Biochemist: The target is a DUF2605 domain-containing protein from Synechococcales.

Target sequence: MNQEADALLESLLDSLLNDFNHWFKRGQELLKACPDSVMPRVEREAMGVRIDEGLKAIIATRALVNATPAAMAISMEAMTPWHQLVIEVWGLAARVSEANAKNSL

Starting nanobody sequence: QVQLQESGGGLVQPGGSLRLSCAASGFTFSSYYMSWVRQAPEKGLEWVSTIDPGGGRTYYKDSVKGRFTVSRDNAKNTLYLQMNSLKPEDAAQYYCARADLRVSSSGGDPFDLRGQGTQVTVSS

Modelled complex:
């Protein structure tokens, strides 16, 4: 395997893992601040479980790639569900922001 | 300076189609995730679709999957949403929004940059 290509992929993967970790942690903060009118408790709890699983999966992915660099391509494919979860976090942020703006008026 | 402007909304019958456009200016459009979000009366803001910076990956809310197609033309700084098989539940003000997966700080919320929106009405 080309050492320069491996180093580039490792740097990209680390950057992506940091970005996902940021947004998943942001999702936890948003769920704590989220009123029932924006998202009912059952949905908030279910989303919270999915975010917690995502945070654990980030940790596991770092450990896997550190131990077995050949797993980088498989690890990039495994991130597809994480993109969808981040997009759901973005949607929640917008809904909470909209609710706060209405309260300020 | 930084601007997003939606167009292409209108009145359609159930089962009809519309194509929304969003013209972007004042930022490096090709570097950002772009999204469509919508708001119906007395409802919160709802995410609809997202496309990555290169256009290679697209994401859809389950209820629109298979009916809506998001695309982008980075040479024209334009985001599109092709909406087919429209239903009354799709009626809303549609906004395009910028998001940045690569934000390194926790300070900014996504979808902070939105246009004025374009109205989609589906008559029964």
């Amino acid at each position: 395997m080309n050492q320069e290509a491996d180093a580039l992929l490792e740097s990209l993967l680390d950057s992506l893992l940091n970005d996902f970790n940021h947004w998943f942690k942001r999702g936890q903060e948003l769920l704590k601040a989220c009123p029932d009118s924006v998202m009912p408790r059952v949905e908030r709890e279910a989303m919270g479980v999915r975010i917690d699983e995502g945070l654990k999966a980030i940790i596991a992915t770092r450990a896997l790639v550190n131990a077995t660099p050949a797993a980088m391509a498989i690890s990039m494919e495994a991130m597809t569900p994480w993109h969808q979860l981040v997009i759901e976090v973005w949607g929640l942020a917008a809904r909470v922001s909209e609710a706060n703006a209405k309260n300020s008026l | 300076q930084v601007q997003l402007q939606e167009s292409g909304g209108g009145l359609v019958q159930p089962g009809g189609s519309l194509r929304l456009s969003c013209a972007a200016s004042g930022f490096t459009f090709s570097s950002y995730y772009m999204s469509w979000v919508r708001q119906a009366p007395e409802k919160g803001l709802e995410w609809v679709s997202t496309i990555d910076p290169g256009g290679g990956r697209t994401y859809y809310k389950d209820s629109v999957k298979g009916r809506f197609t998001v695309s982008r033309d980075n040479a024209k700084n334009t985001l599109y949403l092709q909406m087919n098989s429209l239903k009354p539940e799709d009626a809303a003000q549609y906004y395009c929004a910028r998001a940045d997966l690569r934000v390194s700080s926790s300070g900014g919320d996504p979808f902070d940059l939105r246009g004025q929106g374009t109205q989609v009405t589906v008559s029964s």

Structural biologist: Every structure and outcome here is predicted, and none comes from a measurement.

Biochemist: Numbering sequentially along each chain, the first trial is Tyr33Ser in the binder's CDR1. What happens?

Structural biologist: It is predicted to diminish binding. Tyr33 rests against the target's Trp90, whereas the serine variant cannot be placed reliably. Serine is probably too short to replace that ring contact. The starting design remains the parent, the one each new swap builds on.

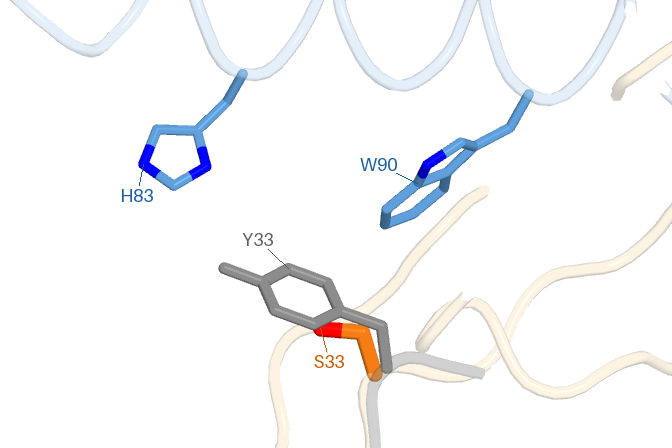
Tyr33Ser overlaid on the parent's pose, with the old side chain gray, the new one orange, and target His83 and Trp90 blue. In every panel, a dashed line is a polar contact in that particular model; a bond that most other predictions lack is treated as absent in the text.

Biochemist: What about Phe111Tyr, in CDR3?

Structural biologist: That swap is predicted to boost binding, and it joins the parent. Both rings lie against the target's Trp90 and Ala94. Tyrosine adds a hydroxyl but no new contact, so the contacts leave the gain unexplained.

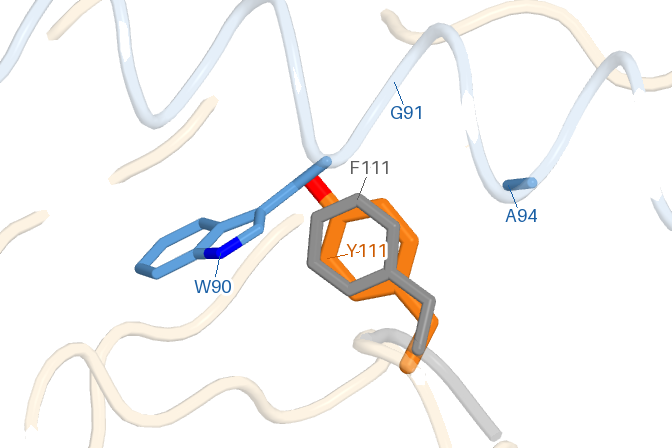
Phe111Tyr beside target Trp90, Gly91 and Ala94.

Biochemist: And Val103Pro, in the same loop?

Structural biologist: Predicted binding is about the same, so valine stays. Valine touches the target's Asp19, His22 and Trp23, and its backbone hydrogen-bonds to Asp19. Proline, which has no backbone NH, loses that bond and the Trp23 contact. Nearby, binder Leu101 gains contact with Asp19, while binder Arg102 loses its polar links to target Ser15 and Asp19.

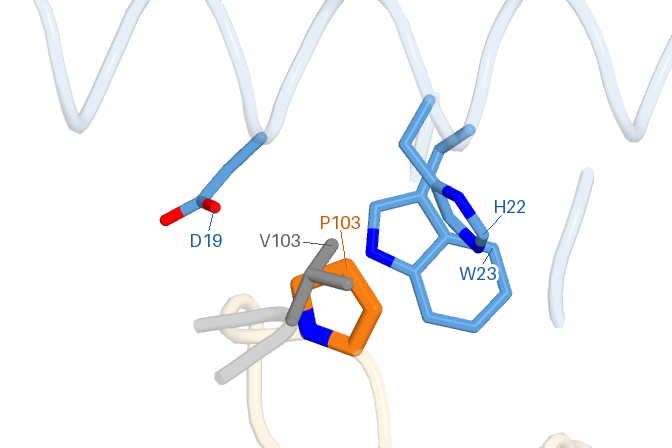
Val103Pro with target Asp19, His22 and Trp23.

Biochemist: How does Val103Gln compare with the parent?

Structural biologist: It leaves predicted binding essentially unchanged and is not kept. Glutamine preserves the backbone bond to target Asp19 and the contact with His22, but no longer nestles against Asp19 or Trp23. Binder Leu101 again reaches Asp19, which may compensate.

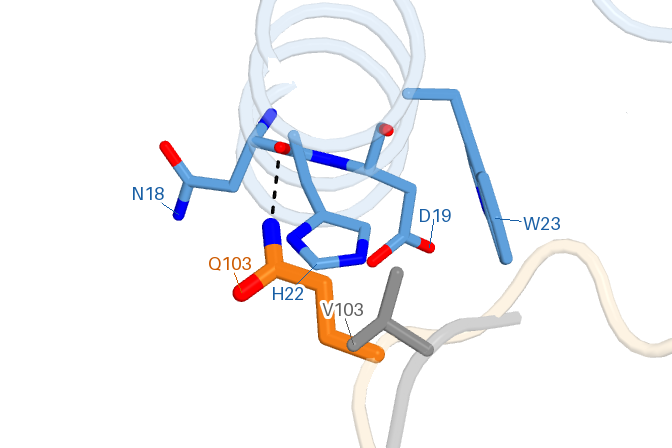
Val103Gln with target Asn18, Asp19, His22 and Trp23.

Biochemist: What does Arg102Tyr do, one position earlier?

Structural biologist: It is predicted to diminish binding sharply. Arginine forms a salt bridge with the target's Asp19 and a hydrogen bond with its Ser15, and the tyrosine variant has no dependable pose. A neutral ring presumably cannot stand in for the charge pairing, so arginine stays.

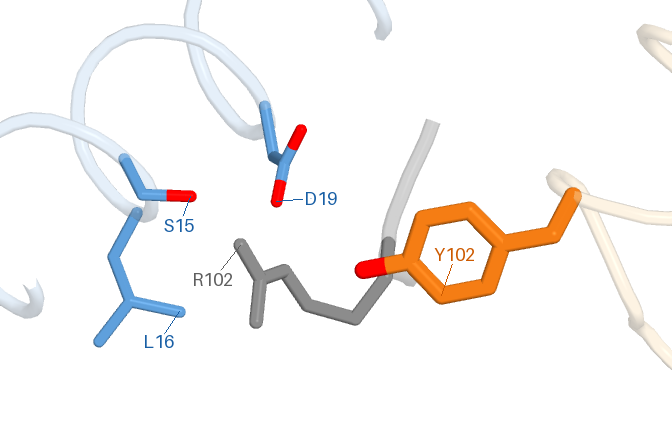
Arg102Tyr overlaid on the parent's pose, near target Ser15, Leu16 and Asp19.

Biochemist: And Ala99Met, near the start of CDR3?

Structural biologist: Predicted binding is greatly diminished, and the swap is dropped. Alanine's methyl group sits against target Trp90. With methionine, the binder's placement becomes uncertain, perhaps because there is no room for a long side chain.

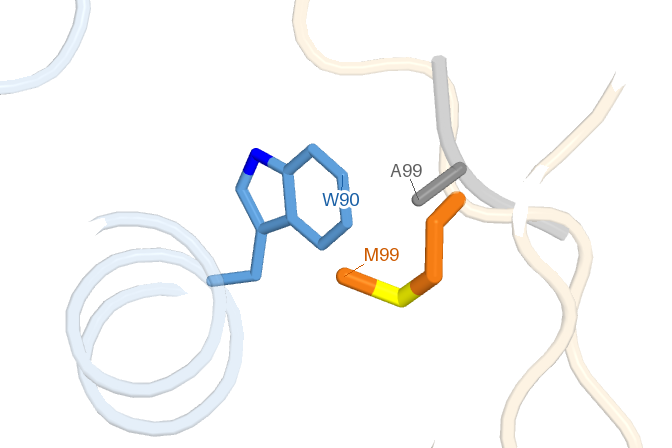
Ala99Met overlaid on the parent's pose, next to target Trp90.

Biochemist: Back at position 111, what comes of Tyr111Gln?

Structural biologist: The swap is predicted to diminish binding severely. Tyrosine covers the target's Trp90 and Ala94, while glutamine yields no convincing complex. A flexible, polar amide seems a poor match for that nonpolar patch. The parent keeps tyrosine.

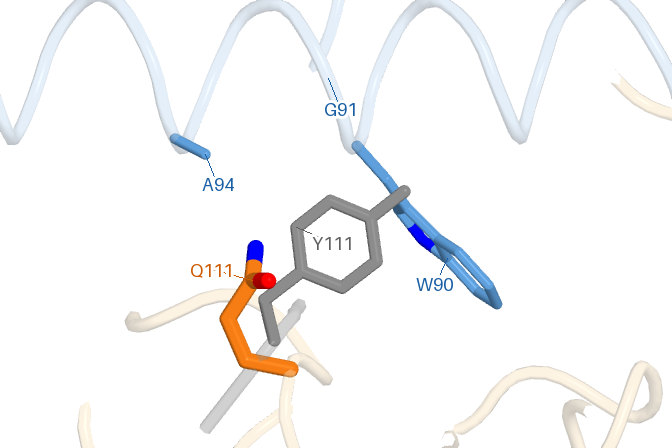
Tyr111Gln beside target Trp90, Gly91 and Ala94.

Biochemist: How does Asp100Ser fare, also in CDR3?

Structural biologist: It is predicted to boost binding and is carried forward. Either residue only grazes the target's Trp23 and Trp90. Elsewhere, the binder's framework residues Gln39 and Leu45 gain contacts with target Glu98 and Ala94, respectively, while binder Val103 loses Trp23. The benefit may be indirect, with the smaller, uncharged residue letting the loop and framework settle differently.

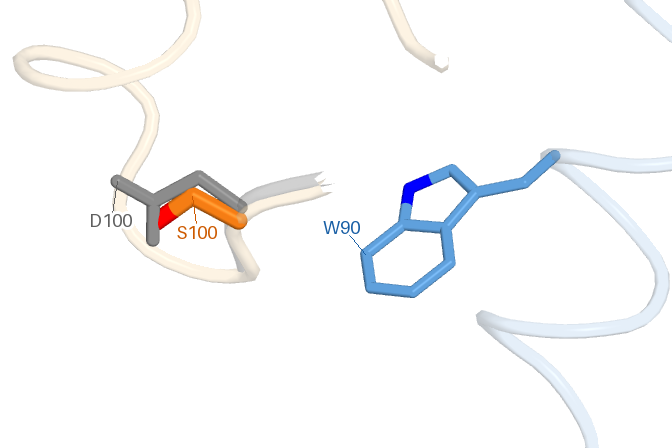
Asp100Ser near target Trp90.

Biochemist: With that serine in place, what does Tyr111Phe do?

Structural biologist: Returning to phenylalanine diminishes predicted binding, so tyrosine stays. The ring keeps target Trp90 but loses Ala94. The binder's Gln39 and Leu45 stop leaning on target Glu98, and its Val103 loses the backbone bond to Asp19. New contacts, including hydrogen bonds from binder Leu45 to Glu98 and binder Arg57 to target Thr80, apparently do not make up the difference.

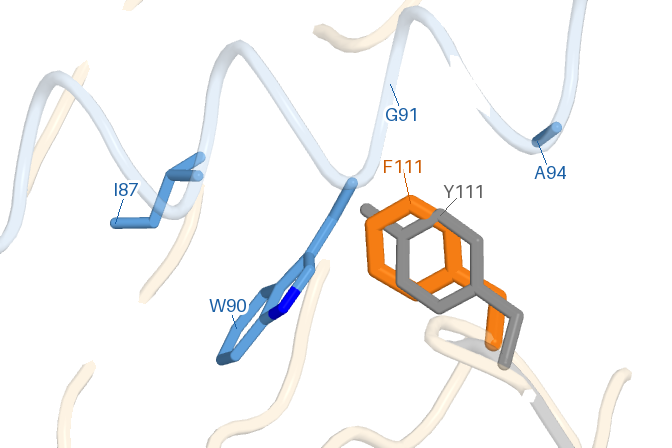
Tyr111Phe with target Ile87, Trp90, Gly91 and Ala94.

Biochemist: What about Tyr33Leu in CDR1?

Structural biologist: Leucine is predicted to diminish binding greatly and is not adopted. In this parent, Tyr33 both touches target Trp90 and hydrogen-bonds to target His83. The leucine variant finds no reliable placement, suggesting that hydrophobic bulk alone is not enough here.

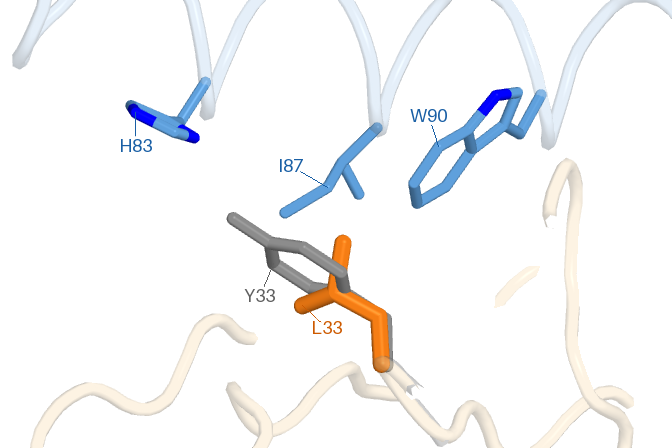
Tyr33Leu overlaid on the parent's pose, with target His83, Ile87 and Trp90.

Biochemist: And Tyr33His?

Structural biologist: Predicted binding is diminished, so the parent stands. Histidine holds the contact with target Trp90 but loses the bond to His83, and the binder's Gln39 and Leu45 let go of target Glu98 and Ala94, respectively. A smaller aromatic ring seems to do only part of tyrosine's job.

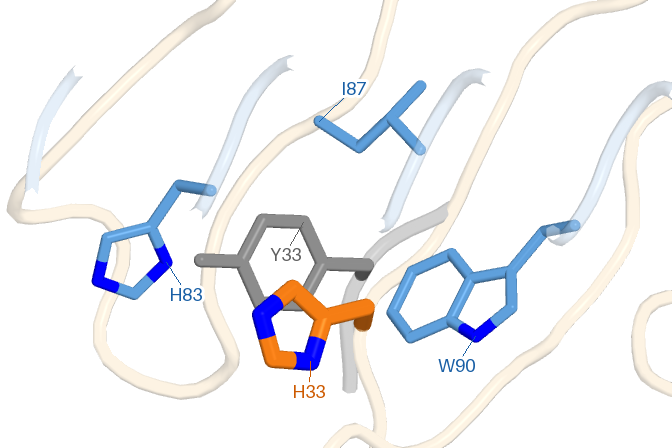
Tyr33His with target His83, Ile87 and Trp90.

Biochemist: What happens with Val103Pro now that the parent carries Ser100?

Structural biologist: Here it is predicted to boost binding, and it enters the parent. Proline gives up the backbone bond to target Asp19 but still touches Asp19 and His22, and adds Trp23. Target Arg26 also gains a hydrogen bond to the backbone of binder Gly108 and a contact with binder Pro110. The same swap was neutral alongside Asp100, so proline's rigid ring may suit a loop shape that Ser100 allows.

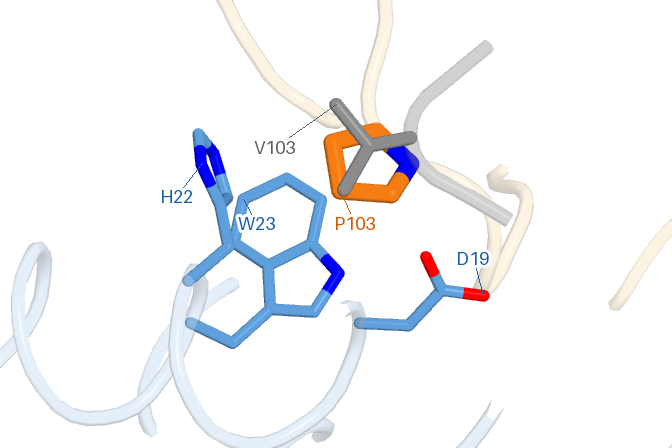
Val103Pro beside target Asp19, His22 and Trp23.

Biochemist: How does Arg102Tyr behave next to that proline?

Structural biologist: Once more it is predicted to diminish binding steeply, and arginine is retained. Tyrosine merely brushes target Asp19, with no salt bridge and no bond to Ser15. The binder's Pro103, Pro110 and Leu45 also lose target Trp23, Arg26 and Glu98, respectively, so arginine may anchor more than its own patch.

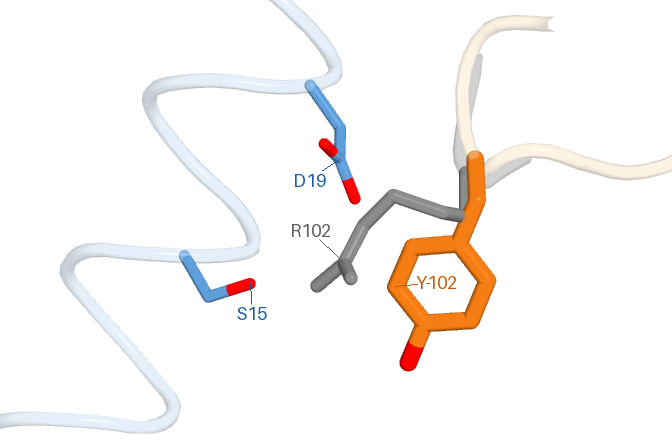
Arg102Tyr near target Ser15 and Asp19.

Biochemist: Over in CDR2, what does Tyr59Ile do?

Structural biologist: It diminishes predicted binding by a wide margin and is set aside. Tyrosine spans the target's Gln84 and Ile87, whereas isoleucine reaches only Ile87. The binder shifts, and although its Leu101 gains target Asp19, its Trp47, Leu45 and Gly108 lose their links to Ile87, Glu98 and Arg26, respectively. The broad ring may help set the docking angle.

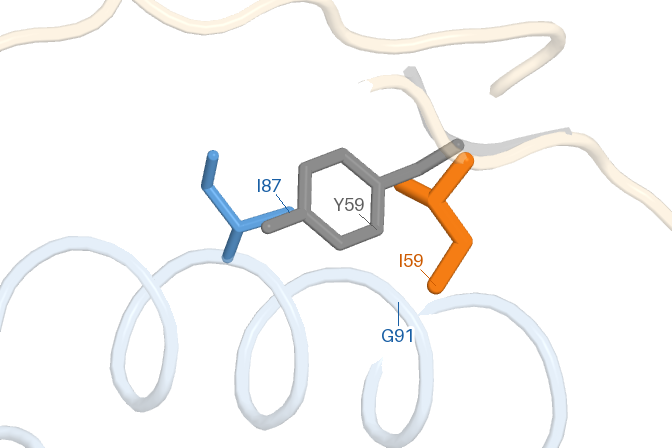
Tyr59Ile with the parent overlaid on the new pose, near target Ile87 and Gly91.

Biochemist: What about Tyr111Glu in CDR3?

Structural biologist: Glutamate is predicted to diminish binding heavily, so the parent is unchanged. With tyrosine gone from the target's Trp90 and Ala94, no trustworthy pose emerges. Since neutral glutamine also fares badly, the missing ring is a likelier cause than the charge alone.

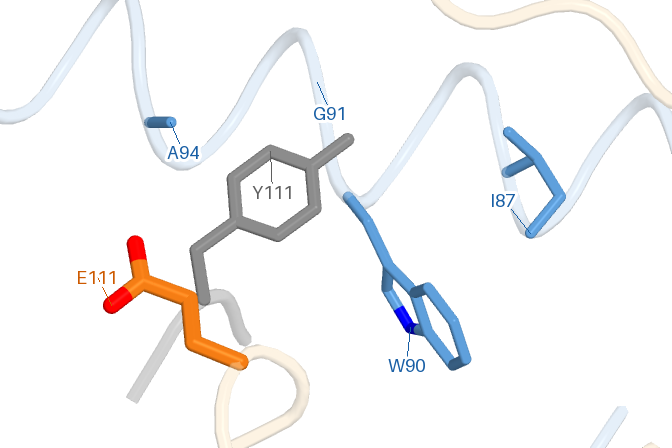
Tyr111Glu with target Ile87, Trp90, Gly91 and Ala94.

Biochemist: And Arg57Thr, in CDR2?

Structural biologist: Predicted binding holds about level, and the swap is not carried forward. Arginine only skims target Thr80, and threonine makes no lasting contact, which fits a position at the edge of the interface.

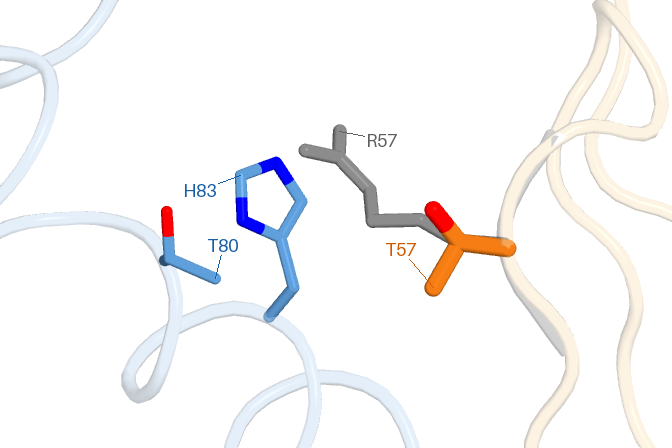
Arg57Thr near target Thr80 and His83.

Biochemist: How does a trial of Tyr111Phe turn out with both Ser100 and Pro103 present?

Structural biologist: It is again predicted to diminish binding, so tyrosine remains. Phenylalanine keeps both target Trp90 and Ala94 this time, but binder Pro110 loses target Arg26. The hydroxyl may help position the loop, though the contacts do not show how.

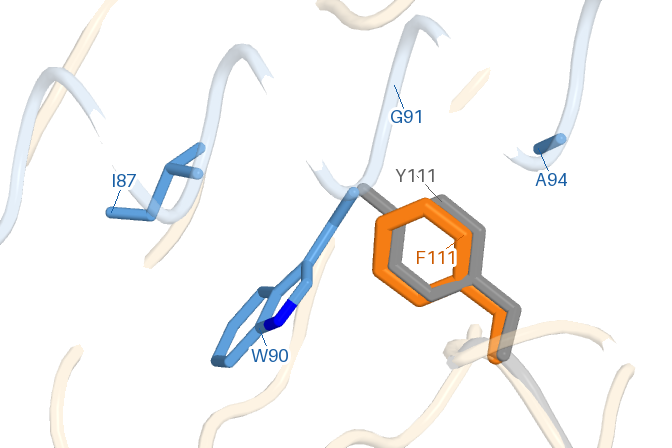
Tyr111Phe beside target Ile87, Trp90, Gly91 and Ala94.

Biochemist: Which design ranks highest overall?

Structural biologist: The one carrying Asp100Ser, Val103Pro and Phe111Tyr. Together they are predicted to boost binding greatly over the start, and the interface is modelled with confidence.

Final sequence: QVQLQESGGGLVQPGGSLRLSCAASGFTFSSYYMSWVRQAPEKGLEWVSTIDPGGGRTYYKDSVKGRFTVSRDNAKNTLYLQMNSLKPEDAAQYYCARASLRPSSSGGDPYDLRGQGTQVTVSS

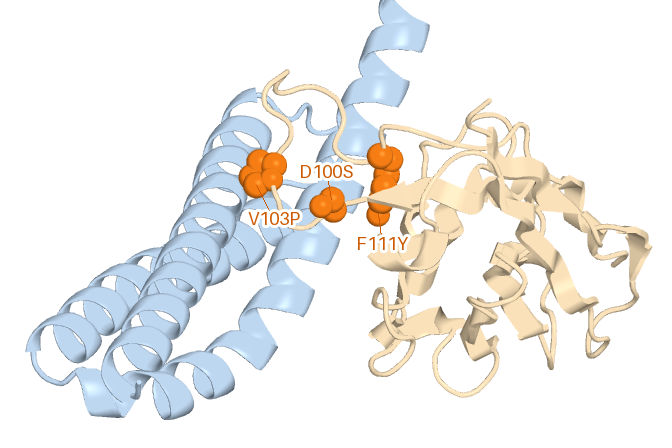
The final complex, with the target pale blue, the binder pale orange, and side chains that differ from the start as orange spheres.

Biochemist: So what does this target want from a binder?

Structural biologist: The predictions favor surrounding Trp90 on the target's helical surface with tyrosines at binder positions 33 and 111 and a small alanine at 99. They also favor tyrosine at 59, across target Gln84 and Ile87, and a positively charged arginine at 102, facing target Asp19. Serine is preferred to aspartate at 100, and with it proline at 103, against target Asp19, His22 and Trp23. Binder position 57 appears more tolerant.

They argue against trading those tyrosines for smaller or non-aromatic side chains, removing even the hydroxyl at 111, crowding position 99, or replacing the charge at 102 with a neutral ring.